# Reading an antibody interface with Jannaschia succinate dehydrogenase

The target is succinate dehydrogenase from Jannaschia: MRHEILLLPLALAACDTALGTEVSRAAAKSAVNPILAARFPGLPLEPATNCVIDNATGSEIVTLAGVAATGAAPDDTTMRIVLDIVRRPATIECIAAEGLPVLLQTL

The starting antibody Fv, with heavy (HC) and light (LC) chains each numbered sequentially: VH: QVQLVQSGAEVKKPGASVKVSCKAFGYAFTYSLTHWVRQAPGQGLEWVGWIAAYNGETNYAQKFQGRVTMTRDTSISTAYMELSRLRSDDTAVYYCARELFLKQHLDIWGQGTMVTVSS VL: DIQMTQSPSSVSASVGDRVTIACRASESILDDLNWYQQRPGKAPQLLIYAADNLESGVPSRFSGSGSGTDFTLTINSLQPEDFATYYCQQNYLGTSTFGGGTKLEIK

Backbone model:
């Protein structure tokens, strides 16, 4: 019984880490996407959303995924989290590198 | 160095149109939005709209929908605002102002263009 | 449309005074609130962006605070060049609105 209990927490931890991160990132994208679309019309939405997720902390991703799971409209806290990530220098560089070359090609 | 230079003052009659230009110097115009903001004599600032240089997308204040058209020419780093069916209460100084990509504030302003609408 | 209510509409003060100007949004704009100074006959100039960030070259006697719906601009130890009109601006969700302005006059 104790051996099974120890294996169970370890297996759950590994599953939560690997699969939970992928699921959390996918869910977090669904929370981020509409915010960026409304706030920054005309951006290539997929690259911009990916850049936000890639520069988010694990805590921020979990929070955003939780909002997505409720299906509720974003509240002030959710909006602030996304906009804070957008303002990070690394996020701005990511969006400019991945998003603007596509836009400049259509100009 | 970094600056926005606007076209000269205009005097128009009611029912006419006006087109104001805003030429950018010293920065990568395509990585910016140009906002237009007006100020009637003795009054506050009123946002008219913006145009994104990188794709030509526009967003207009509800009050100006259907009367304003914003365009840009990236080859000469110039944004334009055209206001049609002018009325006397469109008399104002019209400013252009820069928003650098994702910055969400207006850090450089043009000198303003006085548009006078009189019978 | 998000309405911005600015108060007071005018204030008389002396050099060396501390002045506080308020700005209220009709709905939450998070920290997407900018402050501008306009001297007579001049274009507006950016003072503060994202509620509390001082623009480069702006004296440290200017400060901003607030989030959500309620924001303030504070000027500590007024100087002669600070007598001007001040505007708040929201830039939330792709649209923009200015407050009605606050004229700061010498007493």
């Amino acid at each position: 019984m104790r051996h099974e209990i120890l294996l169970l927490p370890l297996a759950l931890a590994a599953c939560d880490t690997a699969l939970g991160t992928e699921v959390s990132r996918a869910a977090a994208k669904s929370a981020v996407n509409p915010i960026l679309a409304a706030r920054f019309p005309g951006l290539p939405l997929e690259p911009a959303t990916n850049c936000v997720i890639d520069n988010a902390t694990g805590s921020e991703i979990v929070t955003l995924a939780g909002v997505a799971a409720t299906g509720a409209a974003p509240d002030d806290t959710t909006m602030r989290i996304v906009l804070d990530i957008v303002r990070r220098p690394a996020t701005i560089e990511c969006i400019a590198a991945e998003g603007l070359p596509v836009l400049l090609q259509t100009l | 160095q970094v600056q926005l230079v606007q076209s000269g003052a205009e005097v128009k009659k009611p029912g006419a149109s006006v087109k104001v230009s805003c030429k950018a110097f010293g920065y990568a115009f395509t990585y910016s939005l140009t906002h237009w903001v007006r100020q009637a004599p003795g009054q506050g600032l009123e946002w008219v709209g913006w145009i994104a240089a990188y794709n030509g997308e526009t967003n207009y204040a509800q009050k100006f929908q259907g009367r304003v058209t914003m365009t840009r020419d990236t080859s000469i780093s110039t944004a334009y605002m055209e206001l049609s069916r002018l009325r006397s209460d469109d008399t104002a100084v019209y400013y252009c102002a820069r928003e650098l990509f994702l910055k969400q504030h207006l850090d450089i302003w043009g000198q303003g263009t006085m548009v006078t609408v009189s019978s | 449309d998000i309405q911005m209510t600015q108060s007071p509409s005018s204030v008389s003060a002396s050099v060396g005074d501390r002045v506080t100007i308020a700005c209220r949004a009709s709905e939450s704009i998070l920290d997407d609130l900018n402050w501008y100074q306009q001297r007579p006959g001049k274009a507006p100039q950016l003072l503060i962006y994202a509620a509390d960030n001082l623009e480069s070259g702006v004296p440290s006697r200017f400060s901003g605070s607030g989030s959500g719906t309620d924001f303030t601009l504070t000027i500590n130890s007024l100087q002669p060049e600070d007598f001007a009109t001040y505007y708040c601006q929201q830039n939330y969700l792709g649209t923009s609105t200015f407050g009605g302005g606050t004229k700061l006059e010498i007493k």

Every structure here is a computed model, and every verdict on binding comes from a prediction rather than a measurement.

## The light-chain loops

What does LC L30M do in CDR-L1? The calculation disfavors it, so the starting design remains the template, the running best on which each mutation is made. LC L30 rests against the target's D76 and M79, whereas the methionine variant cannot be placed with confidence. Both side chains are hydrophobic, which suggests that leucine's compact, branched shape matters on this helical surface.

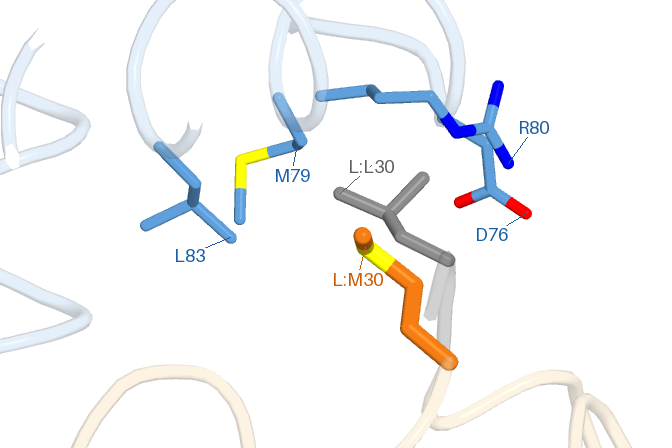
LC L30M beside target D76, M79, R80 and L83, with the old side chain gray, the new one orange and target residues blue. In every panel, a dashed line is a polar contact in that particular model; the text counts only contacts that most of the models share.

How does LC S28I fare in the same loop? It is also disfavored, and serine stays. LC S28 hydrogen-bonds to target D76, and with isoleucine there the model finds no reliable pose. A likely cause is that a greasy group with no hydroxyl makes a poor partner for aspartate.

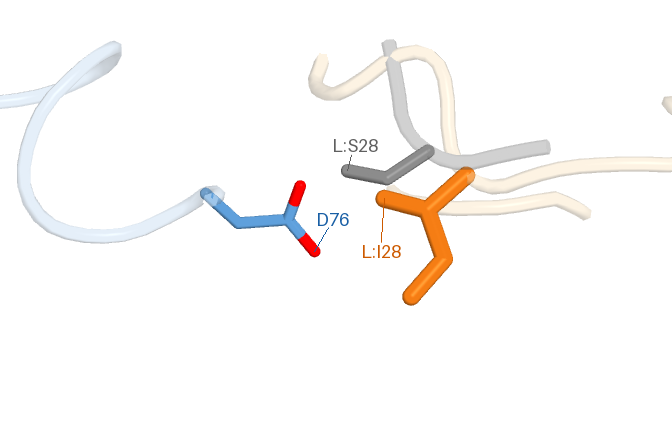
LC S28I shown with target D76.

Over in CDR-L3, does LC G94N make a difference? The calculation is essentially indifferent, and the template keeps its glycine. LC G94 only grazes target A38 and R39, while asparagine reaches target P41. An added contact does not necessarily improve a design.

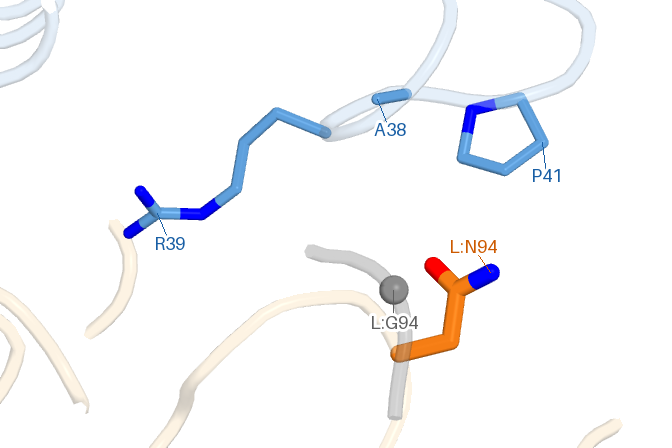
LC G94N near target A38, R39 and P41.

What about a positive charge in CDR-L1, through LC L30K? This mutation is strongly disfavored and is dropped. Leucine's packing against target D76 and M79 gives way to an uncertain pose. Lysine might seem a natural match for D76, but together with the methionine result, this round suggests that a branched hydrophobic shape is worth more here than a possible salt bridge.

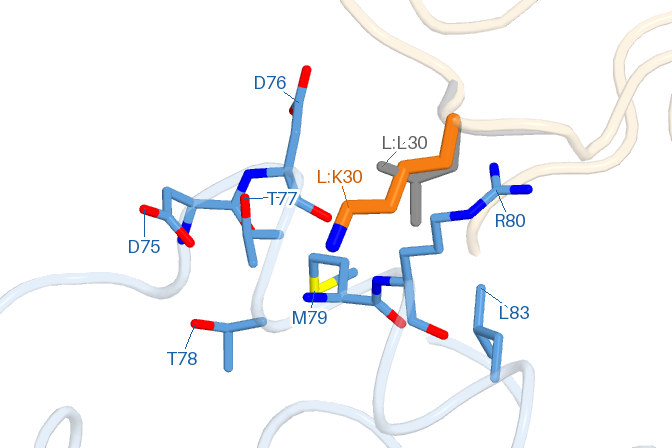
LC L30K laid onto the earlier design's pose, with target residues including D76, M79, R80 and L83.

## The heavy-chain loops and the target loop around G42

How does CDR-H2 respond to HC N55L? The calculation disfavors the leucine, leaving the template as it is. HC N55 makes a hydrogen bond to the backbone of target G42, and the variant has no dependable docking geometry. Leucine is similar in size but cannot make that bond, which may explain the loss.

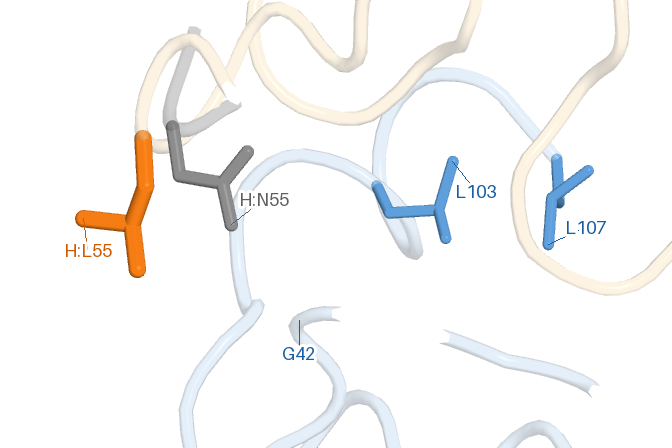
HC N55L with target G42, L103 and L107.

What happens when HC F101I removes a ring from CDR-H3? The mutation is favored and enters the template. Phenylalanine lies against target L43, I95, A96 and L100, while isoleucine keeps L43 and picks up G42. Elsewhere, HC Y31 now meets target L103, HC L33 meets target P41, and HC Y54 meets target V102. The smaller side chain may let the neighboring loops settle closer, spreading the packing over more of the heavy chain.

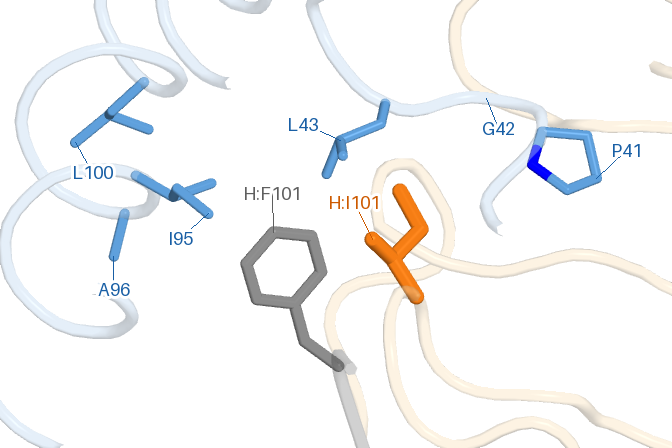
HC F101I among target P41, G42, L43, I95, A96 and L100.

## CDR-L3 and the target helix ending at R39

Does LC G94R change the ranking? Yes, the calculation favors it, and it is carried forward with HC F101I. In the template entering this round, LC G94 shares a backbone-to-backbone hydrogen bond with target A38. Arginine instead packs against A38 and bonds to the backbone of target A37, while the backbone of LC Y92 gains a bond to target R39. Helix ends often expose carbonyl oxygens, and arginine may reach one that asparagine cannot, although the two were tried on different templates.

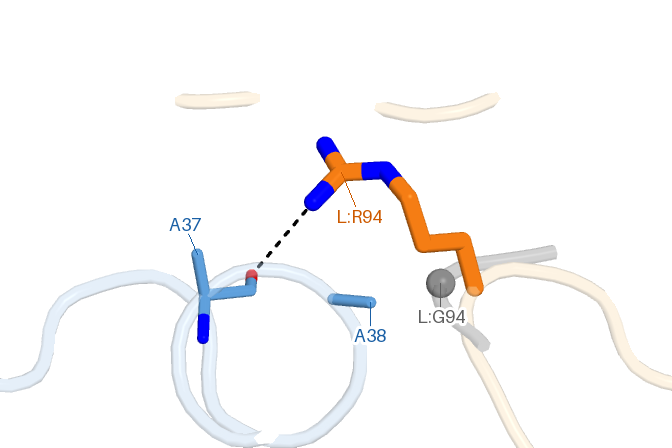
LC G94R next to target A37 and A38.

What comes of shortening a polar side chain with LC N91S? It is heavily disfavored, so asparagine is retained. LC N91 bonds to target R39 through its backbone, and the serine variant yields no trustworthy pose. Serine has the same backbone, so this contact alone does not explain the result. The asparagine side chain may help hold the loop in shape.

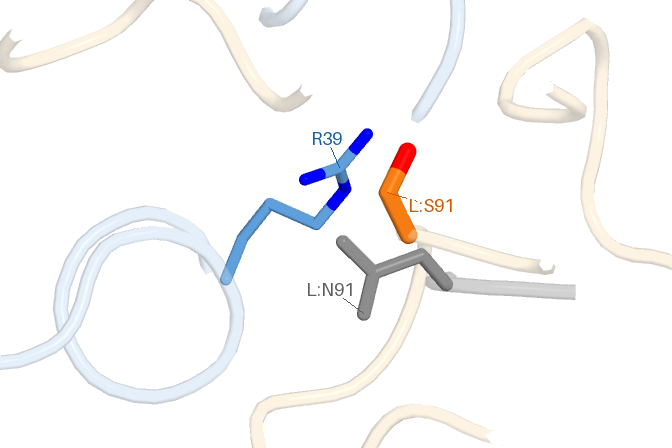
LC N91S shown with target R39.

Next door, how is LC Y92E received? The calculation disfavors it by a wide margin, and the template is unchanged. LC Y92 bonds to target R39 through its backbone and leans on target M79, but with glutamate the complex is too uncertain to interpret. An acid could in principle pair with R39, yet it probably cannot replace an aromatic ring against methionine.

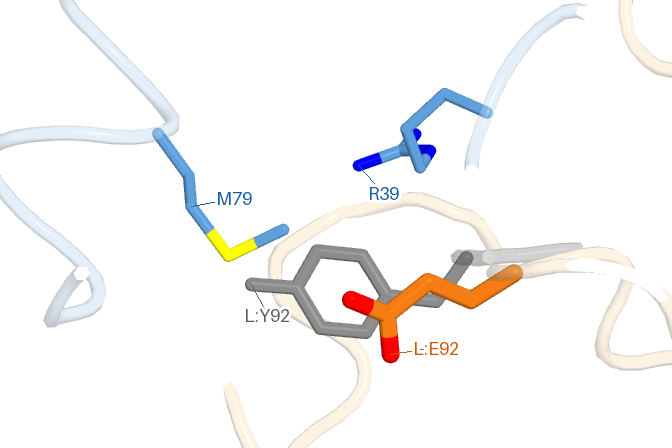
LC Y92E with target R39 and M79.

## Around the target's hydrophobic patch

What is the effect of trimming CDR-H3 with HC Q104A? It is neither favored nor disfavored, and glutamine stays. HC Q104 packs against target R39 and F40, whereas alanine just brushes R39. That packing apparently contributes little.

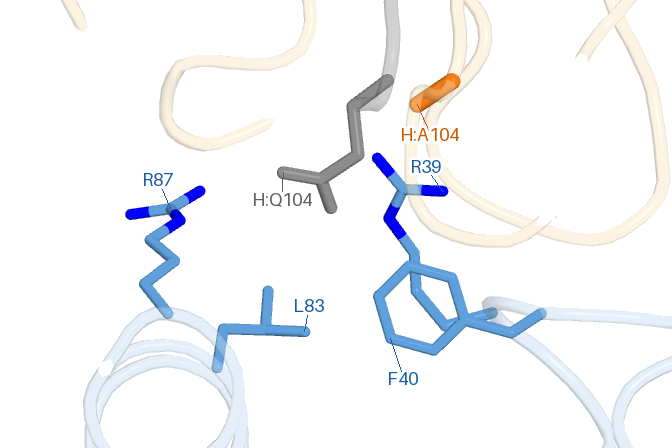
HC Q104A near target R39, F40, L83 and R87.

Where does HC Y54R, in CDR-H2, leave the design? Favored by the calculation, this variant becomes the template. Tyrosine touches target L103 and hydrogen-bonds to target T106, while arginine lies against P44 in the target loop. HC Y31 also loses its contact with target L103. These changes do not obviously add up to a gain, though a long, flexible side chain may fit beside the loop more easily than a rigid ring.

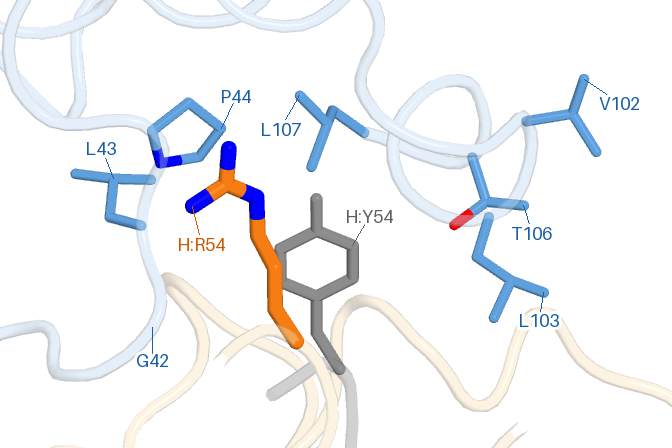
HC Y54R with target residues including G42, P44, L103 and T106.

What does HC L102P do to CDR-H3? It is strongly disfavored and goes no further. Leucine sits against target F40, L43 and I95, whereas proline touches F40 and V86. HC R54 and HC I101 gain contacts with target G42 and F40, respectively, but HC L33 leaves target P41. The hydrogen bonds from LC S67 to target R80 and from LC Y92 to target R39 disappear, and LC D31 comes close to the like-charged target D84. Proline's constrained backbone plausibly reshapes the loop and shifts both chains on the target.

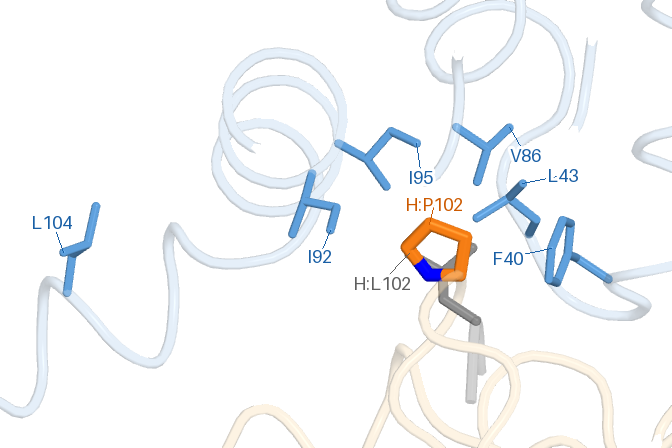
HC L102P among target F40, L43, V86, I92, I95 and L104.

## Both CDR3 loops, beside target R39 and F40

How does the shorter acid in LC Y92D compare with the template's tyrosine? The calculation strongly disfavors it, so tyrosine remains. No convincing pose replaces the one in which LC Y92 contacts target M79 and bonds to target R39. Both acids thus fare badly, though these rounds cannot separate the cost of losing the ring from that of adding a charge.

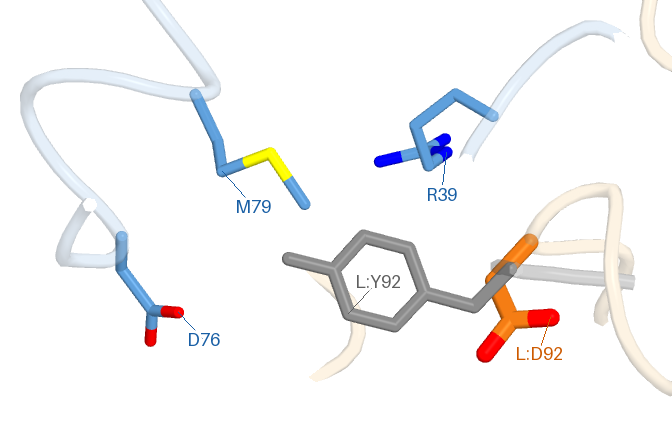
LC Y92D with target R39, D76 and M79.

And a smaller hydrophobic residue, as in HC L102V? This is disfavored, though less severely than proline, and leucine is kept. Valine holds on to target F40 and L43 but trades I95 for V86 and L103. HC L100 and HC K103 gain packing with target V102 and L103, respectively, and LC D32 gains a salt bridge to target R87. The extra contacts do not account for a worse outcome. Both substitutions at this position lose target I95, hinting that leucine's reach matters.

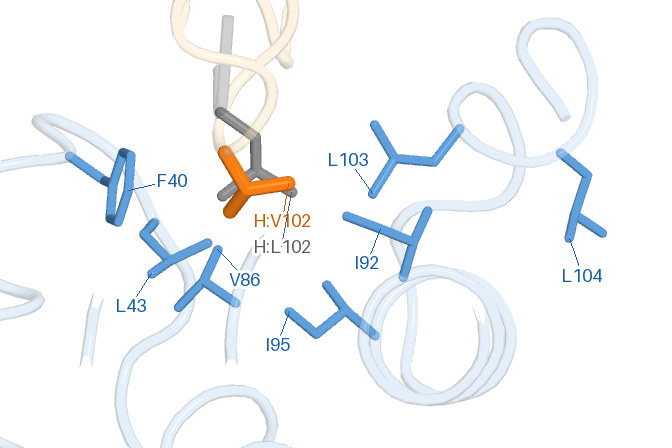
HC L102V with target residues including F40, L43, V86, I95 and L103.

What follows from reversing a charge at the base of CDR-H3 with HC E99R? The calculation favors the mutation, and it joins the template. Glutamate has no consistent contact with the target, but arginine hydrogen-bonds to the backbone of target R39. HC I101 also gains target L103, while HC Q104 loses target F40 and LC S67 loses its bond to target R80. Arginine probably helps by delivering a hydrogen-bond donor to a backbone carbonyl, something a carboxylate cannot do.

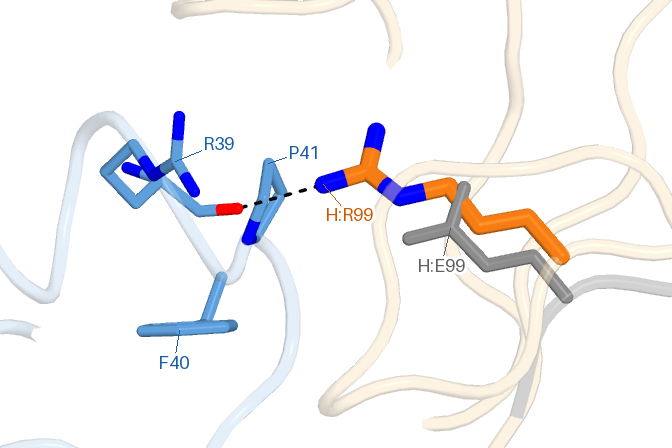
HC E99R beside target R39, F40 and P41.

## The interface as a whole

The best design carries HC Y54R/E99R/F101I and LC G94R. The calculation favors it strongly over the start, and its interface is predicted with confidence. In this model, HC R54 also bonds to the backbone of target G42, while LC R94 keeps its packing against target A38 without the bond to A37.

Its sequence is: VH: QVQLVQSGAEVKKPGASVKVSCKAFGYAFTYSLTHWVRQAPGQGLEWVGWIAARNGETNYAQKFQGRVTMTRDTSISTAYMELSRLRSDDTAVYYCARRLILKQHLDIWGQGTMVTVSS VL: DIQMTQSPSSVSASVGDRVTIACRASESILDDLNWYQQRPGKAPQLLIYAADNLESGVPSRFSGSGSGTDFTLTINSLQPEDFATYYCQQNYLRTSTFGGGTKLEIK

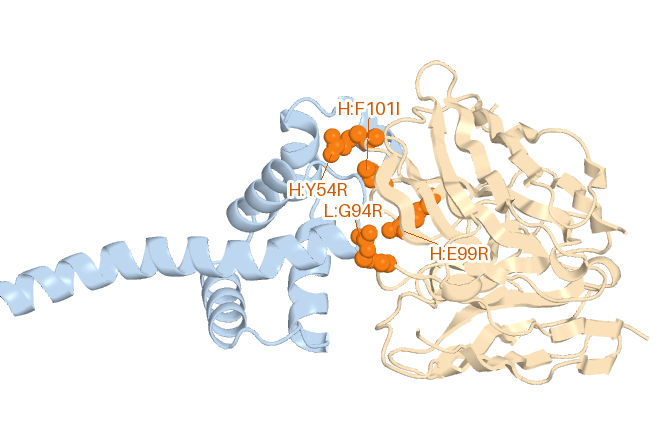
The whole final complex, with the target pale blue, the binder pale orange and side chains that differ from the start as orange spheres.

The predictions favor a binder that surrounds target R39, with a salt bridge from LC D32, a hydrogen bond from the backbone of LC Y92, and packing from LC L93. Arginine is preferred at HC 54, HC 99 and LC 94, apparently for its reach toward the backbone and small side chains between target A37 and P44, since none of these arginines forms a salt bridge with the target.

The hydrophobic contacts call for particular shapes: isoleucine at HC 101 and leucine at HC 102 around target L43, and leucine at LC 30 and tyrosine at LC 92 against target M79. Among polar positions, the calculation prefers serine at LC 28, facing target D76, and asparagine at LC 91 and HC 55 over the replacements tried. HC 104 tolerates alanine.

For predicted binding, the changes most worth avoiding are an acid at LC 92, lysine at LC 30, serine at LC 91 and proline at HC 102.